Researcher: The target is the DUF5343 domain-containing protein from Slackia: MNSSCNFFLSEKIALAACRAINKNPEVPLEKENLVKLQHGNISKENAQKNINTLKKLGILDETGLPTDLGRNWANEITRKDATAIIVQTSFPSGTIQASSLPSNDFVAWIAKNANTTKSVAEKSVTTFRILMRICEPETPKKESCRHRSPQKKSTFSEMSDQCVMRVPITANEEQIRTIAKTALELNIPVEFF

The starting minibinder is: GYESADLSNGYRVTVYIRKDDPSVIVAIMISKKKNRFVRYKNLSPEEREELKAAGRRLLKKLQ

The predicted pose of the binder on its target:
């Protein structure tokens, strides 16, 4: 239970899970579903490890049912937003920034900050990289050869990444809801990190 | 972890918190009736006004 940042997820299974959740968003996802989706090319044990990871990440609840976060993660339009929430809730604070370190240094950073072994940290770094890769599956683009597209990139290039409002750590649930409503009235989206 | 509240007209506000420190809020997200996240900047003016009206009604109820 207190094994923070102990994740085991493969890209093939992550993509299969996304498709399964999109197809049946109100049906639990279980190891048997993953084994069938992989045509038996995954053991039941490894399928269960992936399911457990999806639960730890908040994509599935304890019964295997997709959560709101999980449905948004599976949806290509909202996956980037959901992924940002997943990594900021489930990985140590500062993981996104630390991910720019060389791989060995990033693994060591995760092991230290999640208070875990190097072996577990390596698997969790792999999971982190898969999560980041699938939310922005980028083939090499000829960006140096590109001029402005007909559609302006105003929503991307003019946006700050996220507008973040920090709420006092003593805020209760009612205060949090009131603050969220107030941010809506002020036309300010709010995220925390 | 998370906490949610439904607004009128099918909008939902969800607060996401860190697992290792529940006092730290990661994000406050808005979603539509189908639970899809929306960014406020991507809403039409009509959708923004609908959301503001729903928010005002909920704030009055919380009073």
């Amino acid at each position: 239970m207190n094994s923070s940042c102990n994740f085991f997820l493969s890209e093939k299974i992550a993509l299969a899970a996304c498709r399964a959740i999109n197809k049946n968003p109100e049906v639990p996802l279980e190891k048997e579903n993953l084994v069938k989706l992989q045509h038996g090319n995954i053991s039941k044990e490894n399928a269960q490890k992936n399911i457990n990871t999806l639960k730890k990440l908040g994509i599935l609840d304890e019964t295997g049912l997709p959560t709101d976060l999980g449905r948004n993660w599976a949806n290509e339009i909202t996956r980037k937003d959901a992924t940002a929430i997943i990594v900021q809730t489930s990985f140590p604070s500062g993981t996104i920034q630390a991910s720019s370190l060389p791989s060995n240094d990033f693994v060591a950073w995760i092991a230290k900050n999640a208070n875990t072994t190097k072996s577990v940290a390596e698997k969790s770094v792999t999971t982190f990289r898969i999560l980041m890769r699938i939310c922005e599956p980028e083939t090499p683009k000829k960006e140096s050869c590109r001029h402005r597209s007909p559609q302006k990139k105003s929503t991307f290039s003019e946006m700050s990444d996220q507008c973040v409002m920090r709420v006092p750590i003593t805020a209760n649930e009612e205060q949090i809801r009131t603050i969220a409503k107030t941010a809506l009235e002020l036309n300010i989206p709010v995220e925390f990190f | 972890g998370y906490e949610s509240a439904d607004l009128s007209n099918g909008y939902r506000v969800t607060v996401y918190i860190r697992k290792d420190d529940p006092s730290v809020i990661v994000a406050i997200m808005i979603s539509k009736k189908k639970n899809r996240f929306v960014r406020y900047k991507n809403l039409s003016p009509e959708e923004r006004e609908e959301l503001k009206a729903a928010g005002r009604r909920l704030l009055k109820k919380l009073q």

Modeller: All structures and binding effects here are computed predictions, not measurements.

Researcher: Binder loop residue Asn35 rests against target Asp68, its backbone hydrogen-bonding to Asn72, while binder Leu58 has no steady contact. Is N35Y+L58D worth pursuing for binding?

Modeller: No, it is predicted to bind worse, with no reliable pose. Tyrosine may crowd the loop, or aspartate may destabilise the binder's helix.

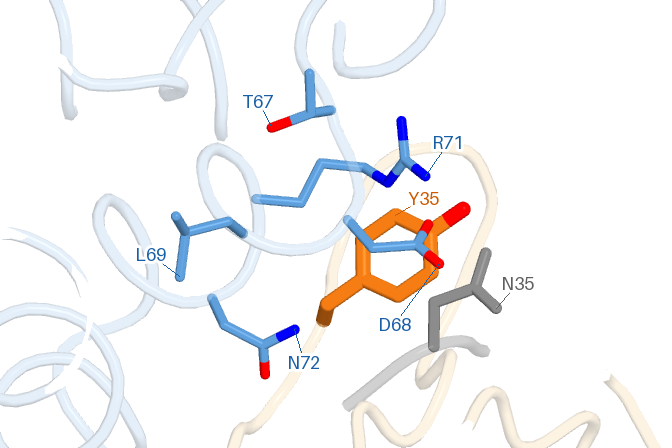
N35Y on the earlier pose, with the old side chain gray, the new one orange, and target residues including Asp68 and Asn72 blue. The close-ups each come from a single predicted structure, whose polar contacts are dashed; only those that persist from model to model count as bonds in the text.

Researcher: On the binder's strands, Tyr16 touches target Leu69 and Ile85, and Ile28 touches target Val190 and Phe192. How does Y16E+I28Q affect the favourability of binding?

Modeller: It goes down in the prediction, and the binder's placement becomes uncertain. Both substitutions bring polar groups to hydrophobic patches, so either could be responsible.

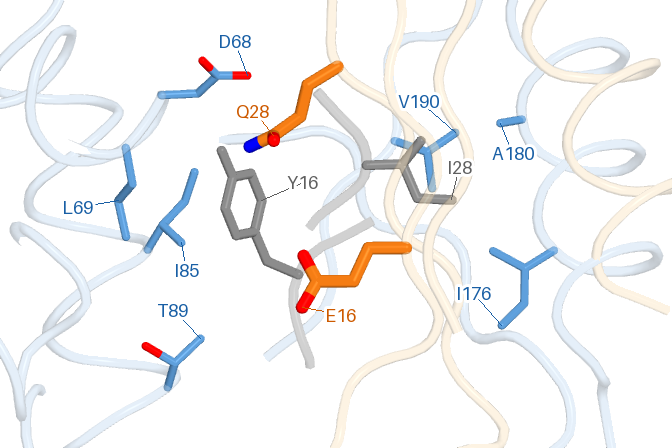
Y16E+I28Q on the earlier pose, with target Leu69, Ile85 and Val190.

Researcher: Binder loop residue Lys19 hydrogen-bonds to the backbone of target Lys56 and pairs backbone to backbone with Thr89. Does K19T do anything to binding?

Modeller: Yes, it weakens predicted binding, and no clear pose emerges. Threonine is probably too short to reach target Lys56.

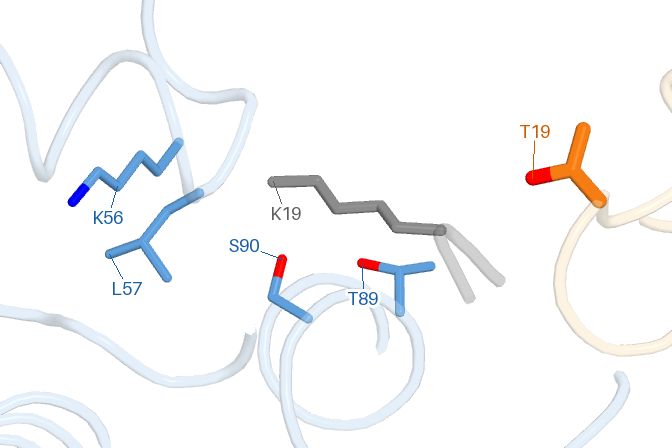
K19T on the earlier pose, with target Lys56 and Thr89.

Researcher: Binder Phe37 reaches from a loop to target Leu69, Asn72, Thr78, Ala82 and Ile85. Is I28V+F37L, which also trims the side chain facing target Val190, a poorer binder than the start?

Modeller: Yes, it is modelled as poorer, with no dependable contacts. Smaller side chains may leave gaps at either site.

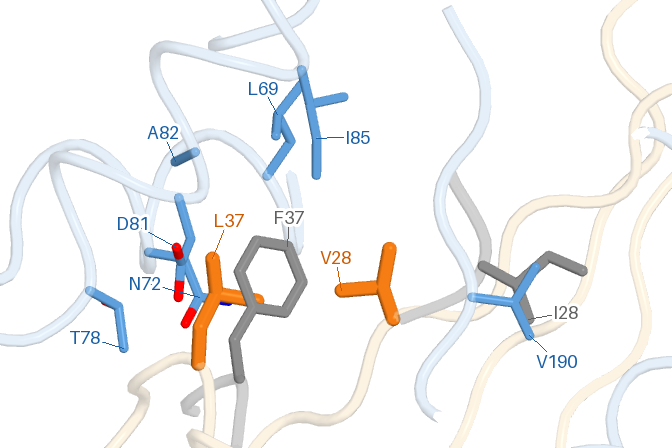
I28V+F37L on the earlier pose, with target Ala82, Ile85 and Val190.

Researcher: Binder loop residue Arg36 leans on target Thr78. Would you estimate that R36N strengthens, weakens or preserves binding?

Modeller: Weakens, by this estimate. The pose is too uncertain to show why, though the loop's preferred shape may change.

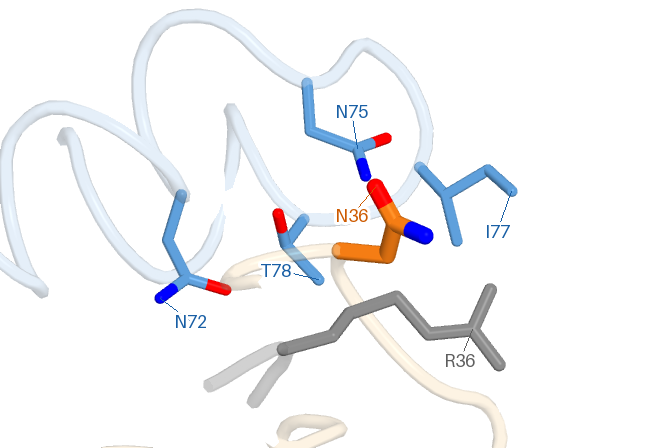
R36N on the earlier pose, with target Asn75 and Thr78.

Researcher: N35G removes the binder side chain beside target Asp68. Is that variant worth pursuing?

Modeller: Yes, it is predicted to bind far better and becomes the template for further substitutions. Gly35 keeps the backbone hydrogen bond to target Asn72. As the pose shifts, binder Lys34 meets target Arg71, binder Arg12 nears that same positive residue, and binder Ile25 leaves target Val167. Glycine may allow a loop conformation that asparagine and tyrosine disfavour.

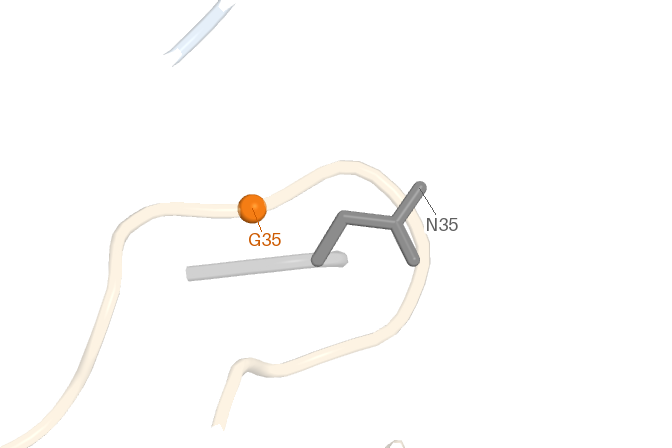
N35G, with the old binder laid onto the new pose.

Researcher: Binder Tyr16 still covers target Leu69 and Ile85, while binder loop residue Val38 has no steady partner. How does Y16M+V38S affect the favourability of binding?

Modeller: Computed favourability falls far below the template's, with no settled pose. Losing the ring over that hydrophobic patch is a plausible cause, but serine could also disturb the loop.

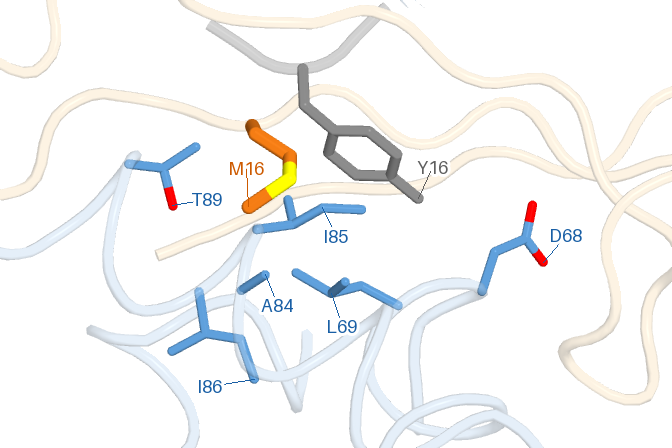
Y16M on the earlier pose, with target Leu69 and Ile85.

Researcher: Binder strand residue Val26 sits against target Ile85, Gln88 and Thr89. Does V26H change binding at all?

Modeller: Yes, it is expected to weaken it greatly, and the binder cannot be reliably placed. Histidine is larger and more polar, and probably fits poorly against this target helix.

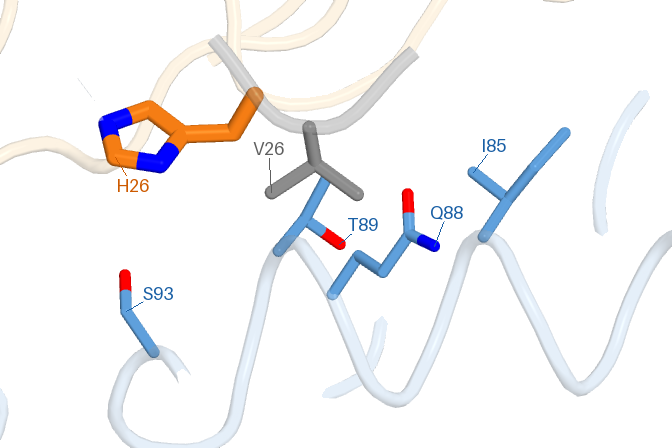
V26H, with target Ile85, Gln88 and Thr89.

Researcher: In the template, Phe37 touches target Asn72, Ala82 and Ile85. Does F37L alone make a poorer binder?

Modeller: Yes, a far poorer one in the prediction, without a trustworthy pose. This isolates position 37 and suggests that leucine, although hydrophobic, cannot replace the broad aromatic ring.

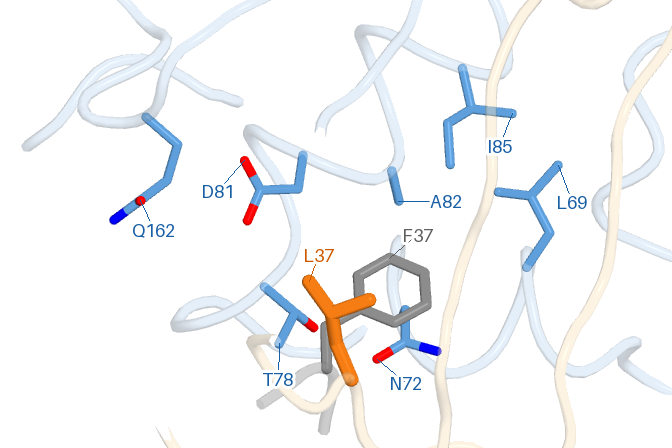
F37L, with target Asn72, Ala82 and Ile85.

Researcher: Binder Arg36 touches target Thr78, and binder helix residue Leu59 touches target Phe192. What is your best estimate for R36P+L59I?

Modeller: It strengthens binding, by this estimate, and becomes the template. The pose moves, with Pro36 only grazing target Asn72, Asn75 and Thr78, and Ile59 holding no steady contact. Proline may fix a useful loop shape where asparagine does not, but neither substitution can be credited alone.

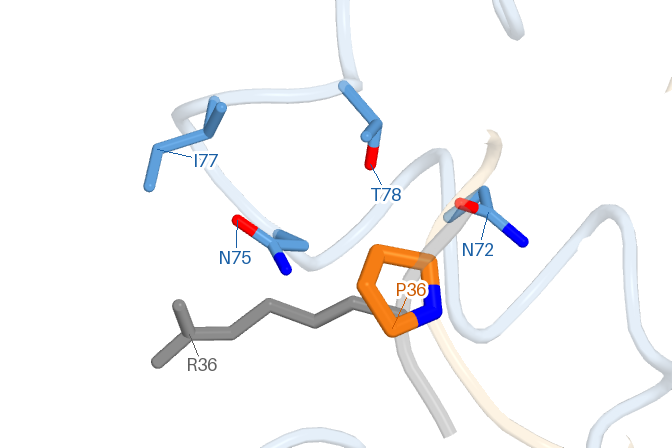
R36P, with target Asn72, Asn75 and Thr78.

Researcher: Leu51, in the binder's helix, makes no consistent target contact. Is L51V worth pursuing?

Modeller: Yes, it is modelled to bind better and joins the template. In a shifted pose, Val51 meets target Leu184. The shorter side chain may let the helix settle against that hydrophobic residue.

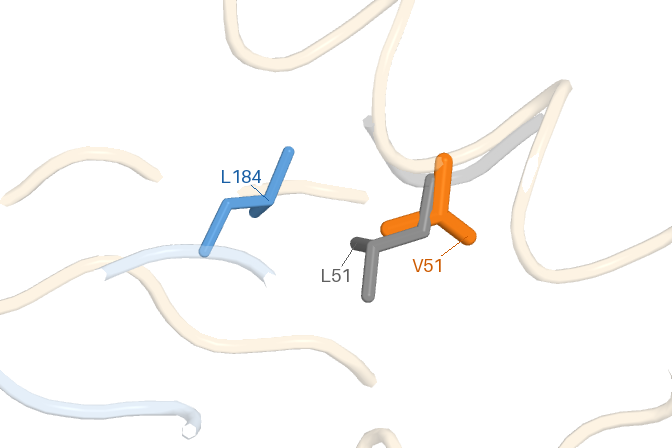
L51V, with target Leu184.

Researcher: Binder strand residue Ile17 just brushes target Thr89. How is the favourability of binding affected by I17Y?

Modeller: It is essentially unaffected in the prediction, so the template stays. Although the pose moves, tyrosine makes the same faint contact, suggesting this side chain contributes little to the interface.

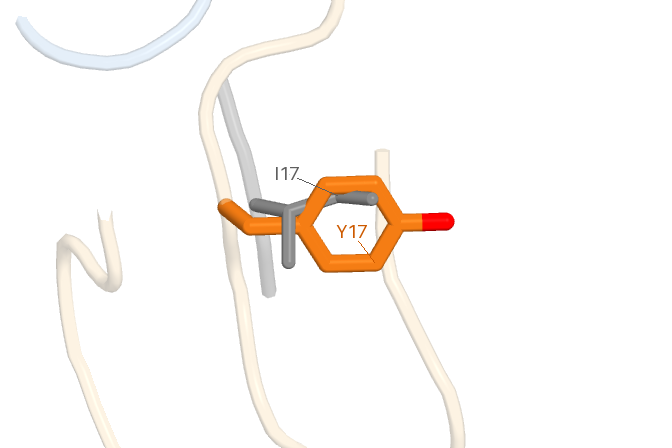
A close-up of I17Y.

Researcher: Binder strand residue Arg12 forms a salt bridge with target Asp68, and binder loop residue Tyr40 lies on target Leu184 and Glu185. Is R12H+Y40K a poorer binder than the template?

Modeller: Yes, it is predicted to be much poorer. The binder repositions, with His12 hydrogen-bonding to target Asp68 and Lys40 touching target Phe193. The cost could come from the lost salt bridge, the lost aromatic packing, or both.

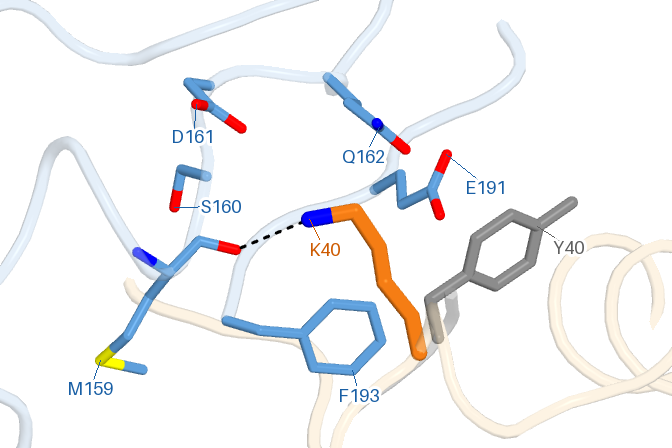
Y40K, with the old binder laid onto the new pose and target Glu191 and Phe193 among the residues drawn.

Researcher: Binder loop residue Arg39 only skims target Asn187. Would R39N strengthen, weaken or preserve binding?

Modeller: It roughly preserves it, by this estimate, and is not carried forward. Asn39 grazes target Glu191 in a shifted pose, and binder Ile28 loses contact with target Leu184. Position 39 seems peripheral.

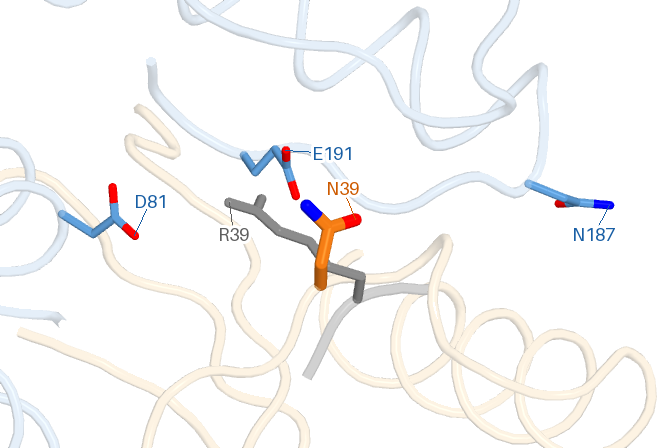
R39N, with target Asp81, Asn187 and Glu191.

Researcher: Binder loop residue Arg18 hydrogen-bonds to the backbone of target Gln88 and Phe91 and lies along Pro92 and Ser93. Does R18M do anything to binding?

Modeller: Yes, it sharply weakens predicted binding. Met18 touches target Gln88 and Ser93 without those hydrogen bonds, and as the pose moves, binder Lys19 switches its backbone pairing from target Thr89 to Gln88. Arginine probably anchors the loop by donating hydrogen bonds to exposed carbonyls, which methionine's side chain cannot do.

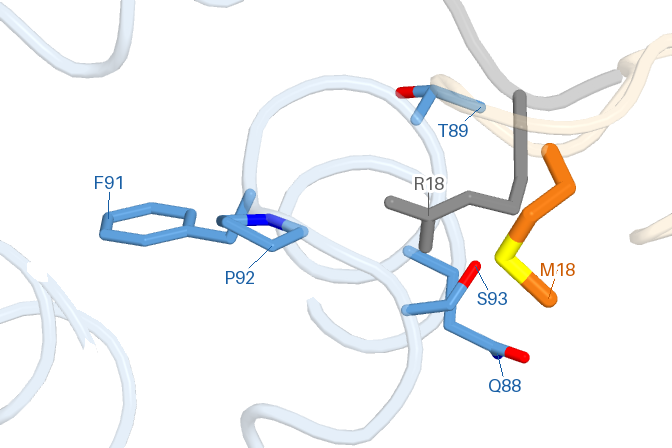
R18M, with target Gln88, Phe91, Pro92 and Ser93.

Researcher: Which design comes out best?

Modeller: The one carrying N35G+R36P+L51V+L59I, predicted to bind far better than the start, with a confidently modelled interface: GYESADLSNGYRVTVYIRKDDPSVIVAIMISKKKGPFVRYKNLSPEEREEVKAAGRRLIKKLQ

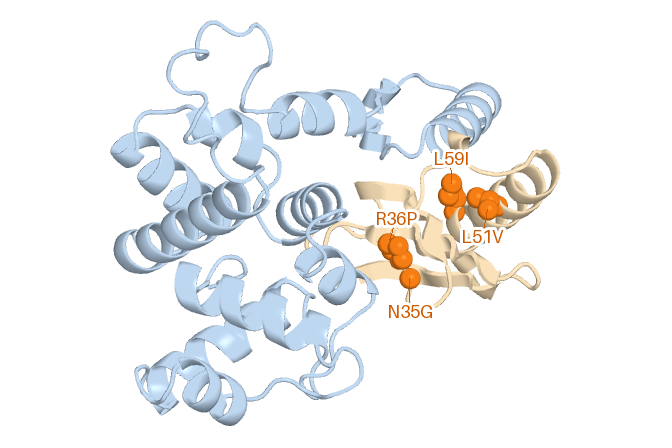
The final complex, with the target pale blue, the binder pale orange and the side chains that differ from the start as orange spheres.

Researcher: What does this target want from a binder?

Modeller: The predictions favour hydrophobic cover around target Ile85, supplied by binder Tyr16, Ala27, Met29 and Phe37, with compact Val26 alongside. The case for an aromatic ring is clearest at position 37. They also favour long hydrogen-bond donors, binder Arg18 and Lys19, reaching the target's backbone.

The binder's loop fares best with Gly35, and its helix with Val51, which joins Ile28, Tyr40 and Lys52 around target Leu184. Binder Pro36 and Ile59 are supported only as a pair, as is keeping Tyr40 together with Arg12 opposite target Asp68.

Binder positions 17 and 39 tolerate the substitutions tried. The predictions argue against bulk at 26 and probably 35, asparagine at 36, leucine at 37, and giving up the long donors at 18 and 19.